# Editing a minibinder against a thioredoxin domain-containing protein

The target was a thioredoxin domain-containing protein from Sphingomonadales.

Target sequence: MRRVMAAALMLGLIDIGAAQAATKPVVGEMAPDFELTLIDGSKVSLAELKGQVVLLNFWATWCVPCRKELPTLDSYYGLQKKHGLKVFAITTEGSVPIAQLKQLFAAMHIPSAKRIKGPYGPLTGVPTNFVIDRAGRLRYAKSGAFELDDLNALLVPLLNEQPPA

Starting binder sequence: MKEKIEKIIEKEKKKYKEEGLNPDNSGTQEKFKKAREGAAVEIDDPEMQKFFLEFAEDTLEMHKKIMSQYKKAGILDDD

The two are predicted to dock like this:
Amino acid sequence: MRRVMAAALMLGLIDIGAAQAATKPVVGEMAPDFELTLIDGSKVSLAELKGQVVLLNFWATWCVPCRKELPTLDSYYGLQKKHGLKVFAITTEGSVPIAQLKQLFAAMHIPSAKRIKGPYGPLTGVPTNFVIDRAGRLRYAKSGAFELDDLNALLVPLLNEQPPA
Amino acid sequence: MKEKIEKIIEKEKKKYKEEGLNPDNSGTQEKFKKAREGAAVEIDDPEMQKFFLEFAEDTLEMHKKIMSQYKKAGILDDD
């Protein structure tokens, strides 16, 4: 037992409260930890967002469906953030240099991240959205753009759930 | 699912009425649109300038759509 536990620690096989960062996101389970690096260099972790409904939006500047969905996400966030919605727009590699987009990011209600640390890749495509409920459970993980009716159907029930005790 | 959404919208309607709040008014959103358009003229890349101008217009249009849904649900009075 001691040798197995020591090997498990070295292999990261202990699941309780430990090295789960490599576990892929699974809908219905606790969302894997992440750390965002925002455009201004500040960092935001999943732990800091507990009690909020979190939407992670992965996009690229060349992605037409991504660009069409951003106004919907931004307007929805602007109206719903007071009810505990957090939305982060995460720019994937291959986008134009961040400096050229500074004015766009400043004009968005949604905070922009230039990097995510955590097992949320590789993506099958963009846009890809993950939605995490107030208790930290992953409730949605799919590629494809949201329309307003999709956001209402998904987010309104989650926003009405009570935060964990 | 449709029934759950309608119930949740009704709960939001009650919350807005009790707080005396009107979600962001259209005048504020017009100011945001104008600020975004002003910033777009400083973007050198024509493709990104076009994207930014479209973003400015589309966010205002989406805000109006959401507010229209609130009015139809009885959360807000007609303008």
């Amino acid at each position: 037992m001691r040798r197995v536990m020591a090997a498990a620690l070295m292999l990261g096989l202990i699941d309780i409260g430990a090295a789960q960062a490599a576990t892929k996101p699974v809908v219905g389970e606790m969302a894997p930890d992440f750390e965002l690096t925002l455009i201004d260099g500040s960092k935001v972790s999943l732990a800091e967002l507990k009690g909020q409904v979190v939407l992670l939006n992965f996009w690229a500047t060349w992605c037409v469906p991504c660009r069409k969905e951003l106004p919907t996400l931004d307007s929805y966030y602007g109206l719903q953030k007071k009810h505990g919605l957090k939305v982060f727009a995460i720019t994937t590699e291959g986008s134009v240099p961040i400096a050229q987009l500074k004015q766009l990011f400043a004009a968005m209600h949604i905070p922009s991240a230039k990097r995510i640390k955590g097992p949320y890749g590789p993506l099958t495509g963009v846009p890809t959205n993950f939605v995490i409920d107030r208790a930290g459970r992953l409730r949605y993980a799919k590629s494809g753009a949201f329309e307003l009716d999709d956001l209402n159907a998904l987010l309104v029930p989650l926003l009405n759930e009570q935060p964990p005790a | 699912m449709k029934e759950k959404i309608e119930k949740i919208i009704e709960k939001e309607k009650k919350k807005y009425k009790e707080e005396g709040l009107n979600p962001d008014n259209s005048g504020t959103q017009e100011k945001f649109k104008k600020a975004r358009e002003g910033a777009a003229v400083e973007i050198d890349d024509p493709e990104m300038q076009k994207f930014f101008l479209e973003f400015a217009e589309d966010t205002l249009e989406m805000h109006k759509k959401i507010m229209s849904q609130y009015k139809k649900a009885g959360i807000l009075d007609d303008d």

Every structure and every effect on binding described here was a computational prediction, not a measurement.

Trial 1. The way I read the prediction, the binder edit I66Y was a loss for binding, so the starting design remained the parent sequence, the best so far and the base for the next edit. On the binder's third helix, I66 had rested against the target's S75, L79 and L148. With tyrosine there, the binder could not be placed on the target with confidence. A long ring with a polar tip may have fitted poorly between target leucines that suited a compact, greasy side chain.

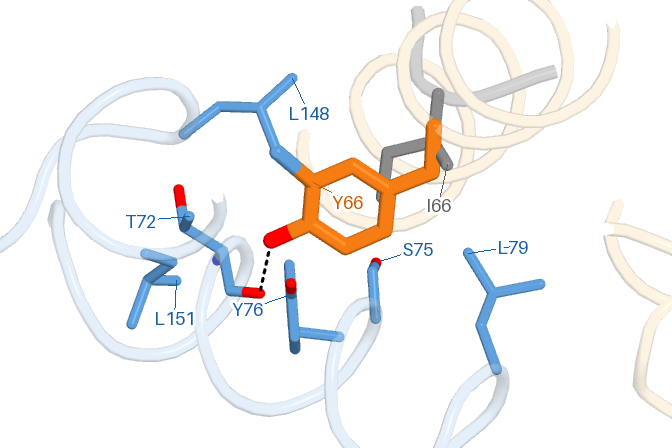
The binder edit I66Y near the target's S75, Y76, L79 and L148, with the old side chain in gray, the new one in orange and target residues in blue. Only one of the repeated predictions is pictured each time, with dashes for its possible hydrogen bonds; only those that persist from model to model count as bonds in the text.

Trial 2. With K65F, the binder was predicted to hold the target less tightly than the parent sequence did. K65, also on the third helix, had leaned on the target's L148, and the variant had no dependable binding position. Lysine can lay its carbon stem against a leucine while keeping its charge in water, an arrangement that phenylalanine probably could not replace.

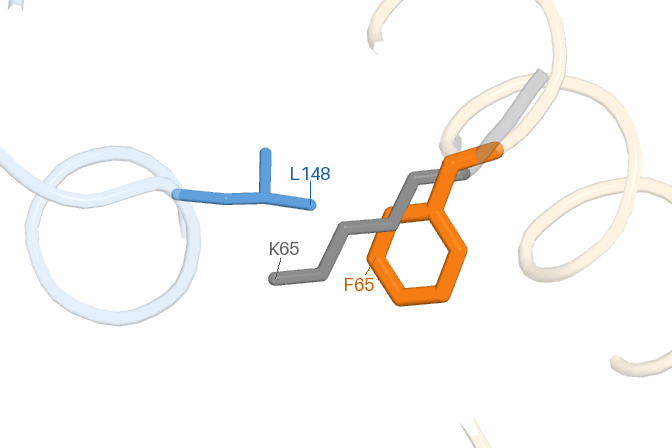
The binder edit K65F beside the target's L148.

Trial 3. Here M62L lowered predicted binding and was dropped. M62 had reached from the third helix to the target's T72, S75 and L148, but how the leucine version docked was uncertain. Both side chains are hydrophobic and similar in size, which suggests that shape mattered: methionine is slender and flexible, whereas leucine is shorter and branched.

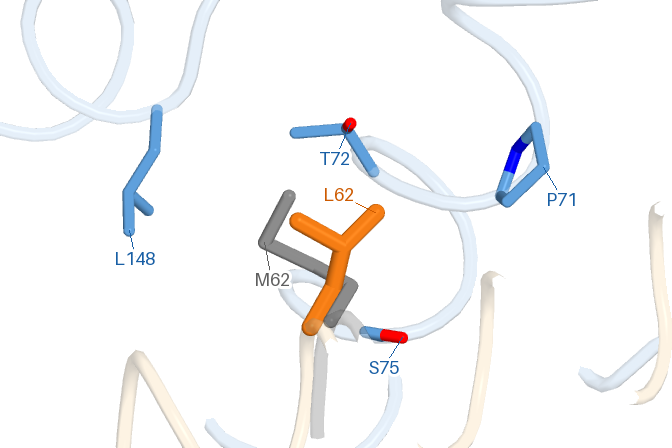
The binder edit M62L with the target's P71, T72, S75 and L148.

Trial 4. As I saw it, F55L was a setback for modelled binding, and the parent sequence stood. The ring of F55, on the third helix, had nestled among the target's L70, P71, D74 and M108. No convincing complex emerged with leucine. It kept the greasy character of the position, but probably lacked the breadth to cover this largely nonpolar patch.

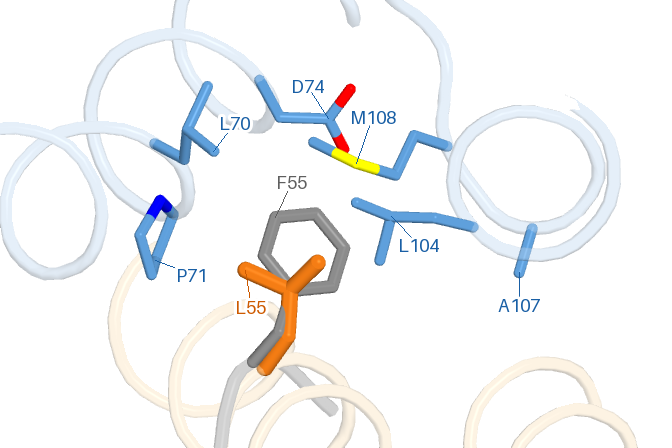
The binder edit F55L among the target's L70, P71, D74, L104, A107 and M108.

Trial 5. With M62W, the binder appeared to bind less tightly in the prediction, so methionine stayed. Its packing against the target's T72, S75 and L148 gave way to an arrangement too uncertain to interpret. Since both branched leucine and bulky tryptophan had fallen short, I inferred that this spot favored a narrow chain able to bend to the surface.

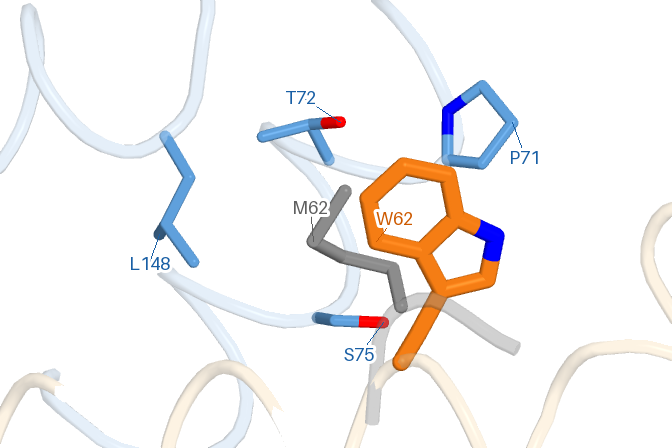
The binder edit M62W with the target's P71, T72, S75 and L148.

Trial 6. Here D45I weakened computed binding and was set aside. D45 sat in the binder loop leading into the third helix and only grazed the target's Q100, while the variant's position on the target was unresolved. So faint a contact did not explain the loss. Aspartate often stabilizes turns and the starts of helices, so isoleucine may have disturbed the binder's own shape.

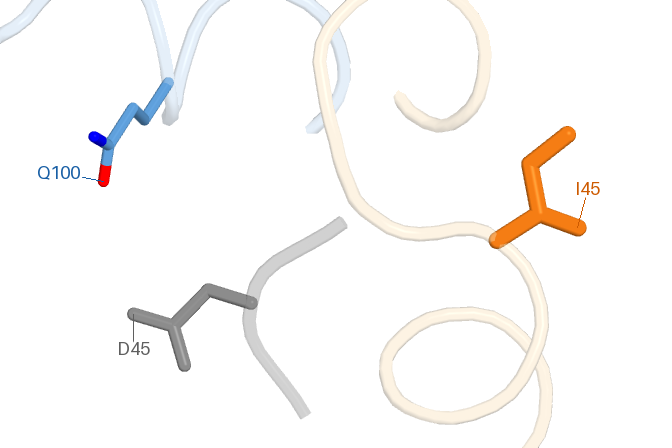
The binder edit D45I near the target's Q100, with the variant laid onto the parent sequence's pose.

Trial 7. By my reading, H63L cost the binder some predicted affinity, and it was not kept. H63, on the third helix, had lain against the target's L79. Leucine would seem a natural partner for another leucine, yet the variant found no clear seat on the target. The flat shape or the polarity of histidine may have suited this site better.

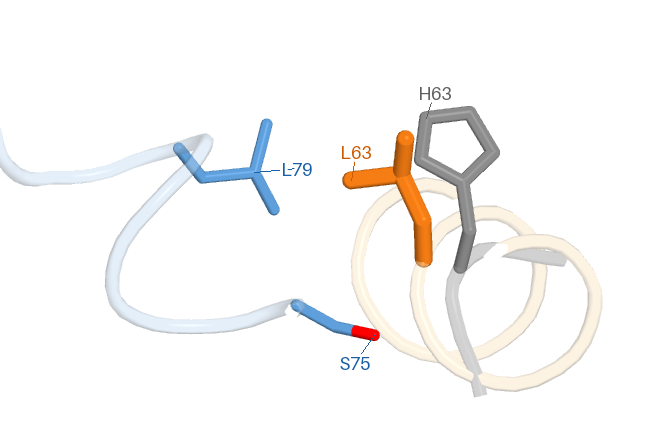
The binder edit H63L beside the target's S75 and L79.

Trial 8. With F55Y, the binder was predicted to bind about as tightly as before, and the parent sequence kept its phenylalanine. Tyrosine preserved the packing against the target's L70, P71, D74 and M108, reached its L104 and made a hydrogen bond to its D74. The binder also shifted, and its M48 lost touch with the target's V96, so gains and losses may have cancelled. Taken with F55L, this suggested that the aromatic ring was what counted.

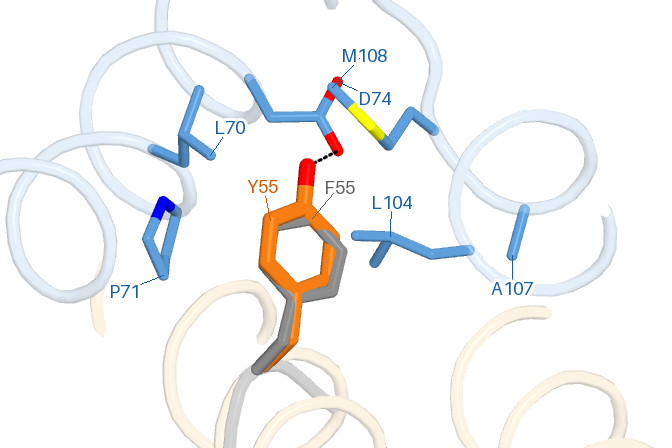
The binder edit F55Y among the target's L70, P71, D74, L104, A107 and M108.

Trial 9. Here K15I kept computed binding roughly steady and was not carried forward. K15, on the binder's first helix, had touched the target's H83. The isoleucine variant could not be positioned reliably, so the contacts did not explain the tie, and it was only weak evidence that this position tolerated change.

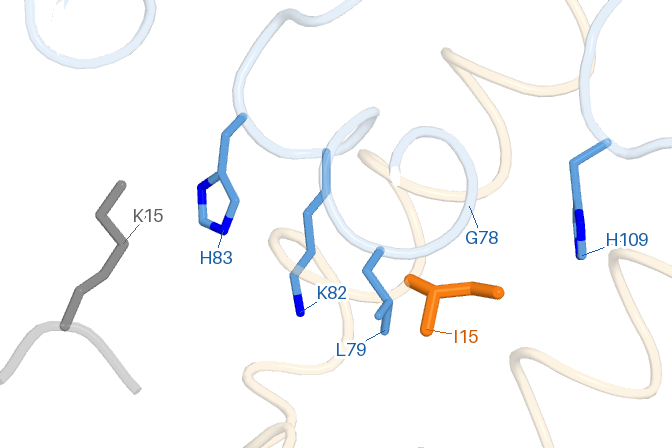
The binder edit K15I near the target's L79, K82 and H83, with the variant superimposed on the parent sequence's pose.

Trial 10. To my eye, M48R was a loss for predicted binding, leaving the parent sequence unchanged. Early in the third helix, M48 had packed against the target's T61 and V96, and with arginine the docking became doubtful. The edit put a positive charge on a patch of small, uncharged side chains, where the target's nearby R67 may also have repelled it.

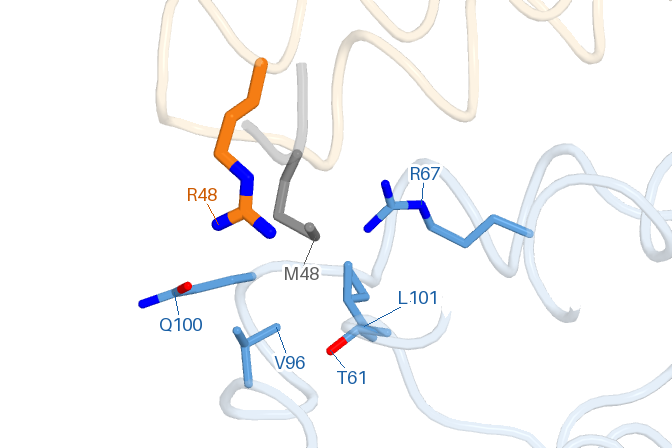
The binder edit M48R near the target's T61, R67, V96 and Q100, with the variant laid onto the parent sequence's pose.

Trial 11. With F51M, the binder's modelled grip on the target loosened, and the edit was discarded. F51, on the third helix, had sat against the target's W59, R67 and L104, whereas methionine yielded no trustworthy complex. An aromatic ring offers a broad, rigid face to tryptophan and arginine, which a flexible chain probably could not match.

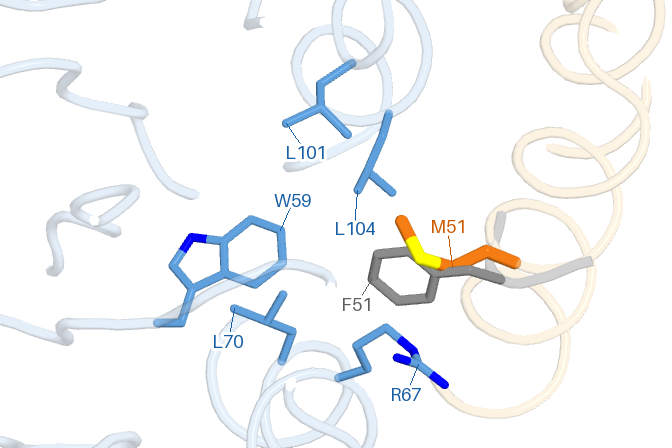
The binder edit F51M among the target's W59, R67, L70, L101 and L104.

Trial 12. Here F52N reduced expected binding and went no further. F52, the next residue along the binder's helix, had pressed on the target's L104, and the variant's placement was left in doubt. Small, polar asparagine has little to offer a leucine, so the edit likely removed useful hydrophobic packing.

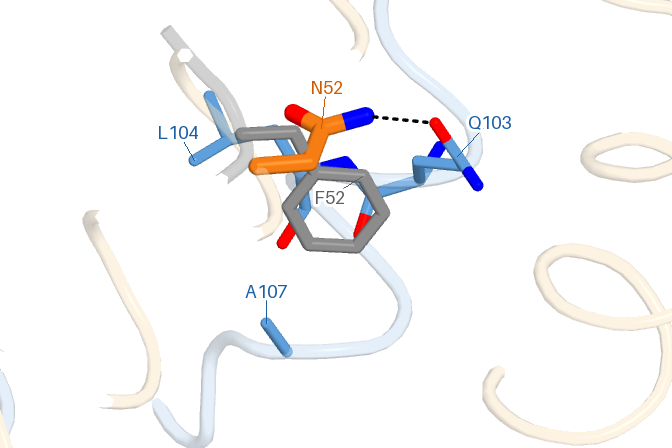
The binder edit F52N beside the target's Q103, L104 and A107.

Trial 13. The way I saw it, F51E was a step down in predicted binding, so phenylalanine stayed. The edit removed the ring that had met the target's W59, R67 and L104, and no credible docking resulted. Glutamate could in principle have paired with that arginine, but its charge probably sat badly in such greasy surroundings. Like methionine, it also lacked an aromatic face.

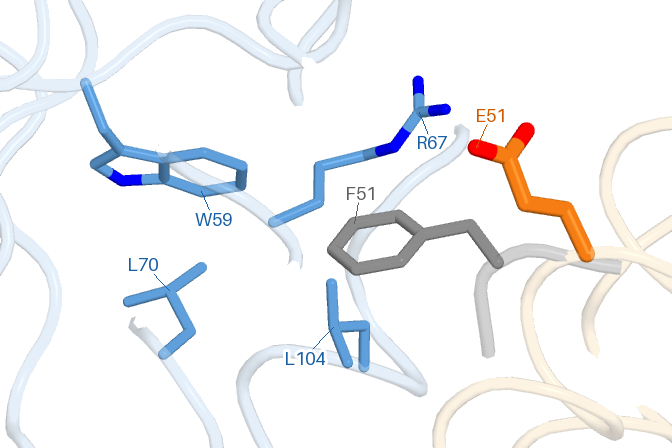
The binder edit F51E among the target's W59, R67, L70 and L104, with the variant overlaid on the parent sequence's pose.

Trial 14. With I43N, the binder was predicted to bind more tightly, and this variant became the parent sequence. In the loop between the second and third helices, I43 had made no lasting contact with the target. Asparagine formed a hydrogen bond to the backbone of the target's Q100, and the binder's F52 gained packing against the target's L101. A short amide side chain is well suited to meeting exposed backbone, and it may have anchored the loop and helped seat the adjoining helix.

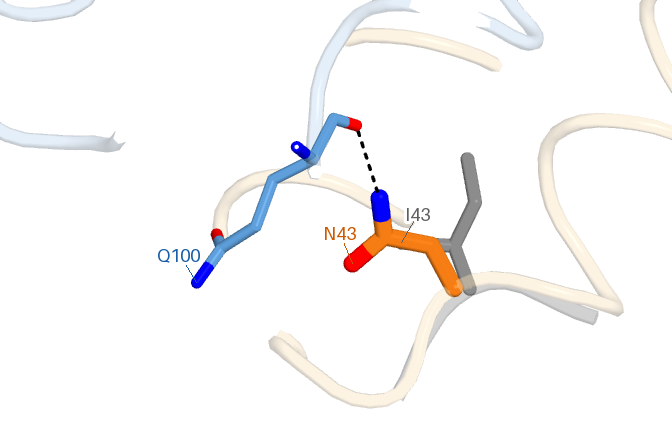
The binder edit I43N beside the target's Q100.

Trial 15. Here M67R lowered modelled binding relative to the new parent sequence and was left behind. Late in the third helix, M67 had packed against the target's L79, which arginine merely brushed. The simplest inference was that a charged side chain, preferring water, gave up a useful nonpolar contact.

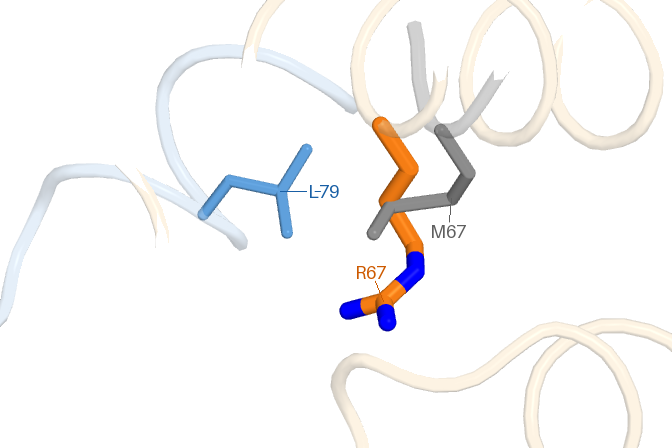
The binder edit M67R beside the target's L79.

Trial 16. As I read it, F51M, now made on the parent sequence carrying I43N, was a large loss for predicted binding and was not adopted. Phenylalanine had again lain against the target's W59, R67 and L104, and methionine again left the complex ill defined. The new hydrogen bond from the loop apparently could not make up for losing the ring.

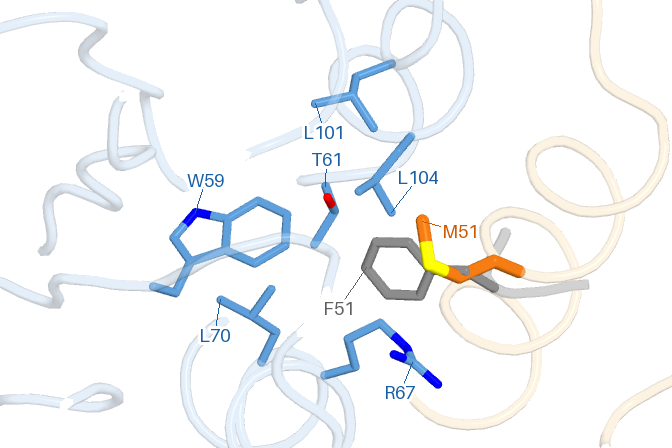
The binder edit F51M with the target's W59, T61, R67, L70, L101 and L104.

Trial 17. With K31A, the binder was predicted to bind far more tightly, and the edit joined I43N in the parent sequence. K31, on the second helix, had no steady partner on the target, and alanine only skimmed the target's H109, so direct contact did not explain the gain. The binder shifted, however. Its E30 formed a salt bridge with the target's K81 and packed against the target's H109, while its K34 made a hydrogen bond to the target's backbone at A106. In exchange, the binder's F32 left the target's H109, and its R36 lost a salt bridge to the target's D74 and a hydrogen bond to the target's backbone at A107. Small, helix-friendly alanine may have let the second helix settle into a better position.

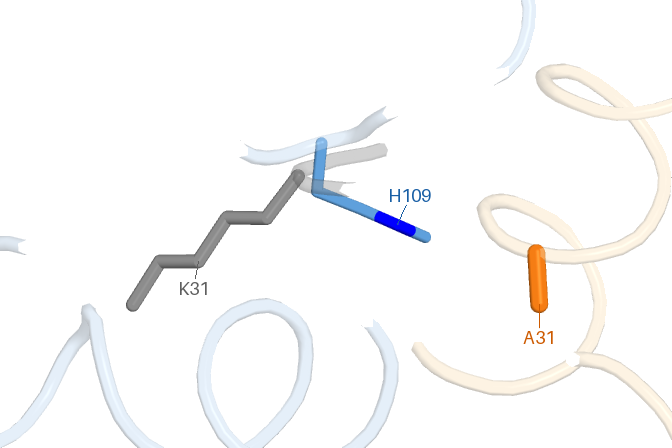
The binder edit K31A near the target's H109, with the earlier binder laid onto the new pose.

The best design overall was K31A/I43N. Its predicted binding was far better than that of the starting design, and its interface was modelled with confidence.

Final binder sequence: MKEKIEKIIEKEKKKYKEEGLNPDNSGTQEAFKKAREGAAVENDDPEMQKFFLEFAEDTLEMHKKIMSQYKKAGILDDD

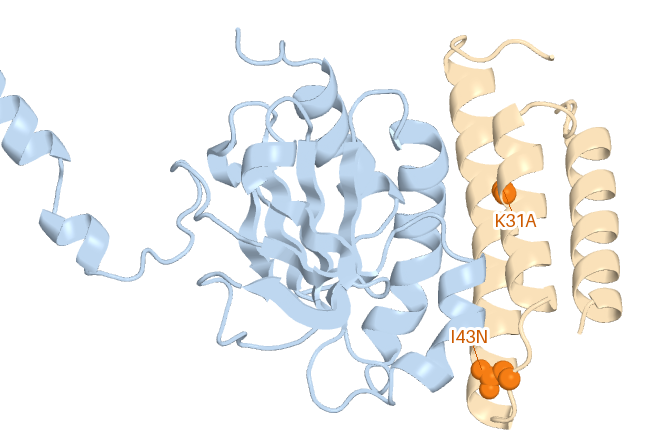
The whole final complex, with the target in pale blue, the binder in pale orange and the side chains changed by K31A/I43N as orange spheres.

So what did this target want from a binder? The predictions favored a largely hydrophobic face along the binder's third helix. Position 51 did best with phenylalanine against the target's W59, R67 and L104. Position 55 accepted either phenylalanine or tyrosine over the target's L70, P71 and M108, and position 52, which ended up against the target's Q103 and A107, preferred phenylalanine to asparagine. Methionine was favored at binder positions 48, 62 and 67, and isoleucine at 66, with the last three covering the surface around the target's S75, L79 and L148. Beside them, the binder's H63 and K65 fared better than their greasier replacements.

Away from that helix, the predictions favored polar contacts and a small side chain at position 31. Asparagine at binder position 43 met the target's backbone at Q100, and aspartate was worth keeping at 45 in the same loop. Alanine at 31 came with a pose in which the binder's E30 paired with the target's K81 and its K34 reached the target's backbone.

The predictions argued against removing the binder's aromatic rings at 51, 52 and 55, putting charges at 48, 51 or 67, and placing bulky rings at 62, 65 or 66. Hydrophobicity alone was a poor guide, since even leucine in place of methionine at 62 lowered predicted binding.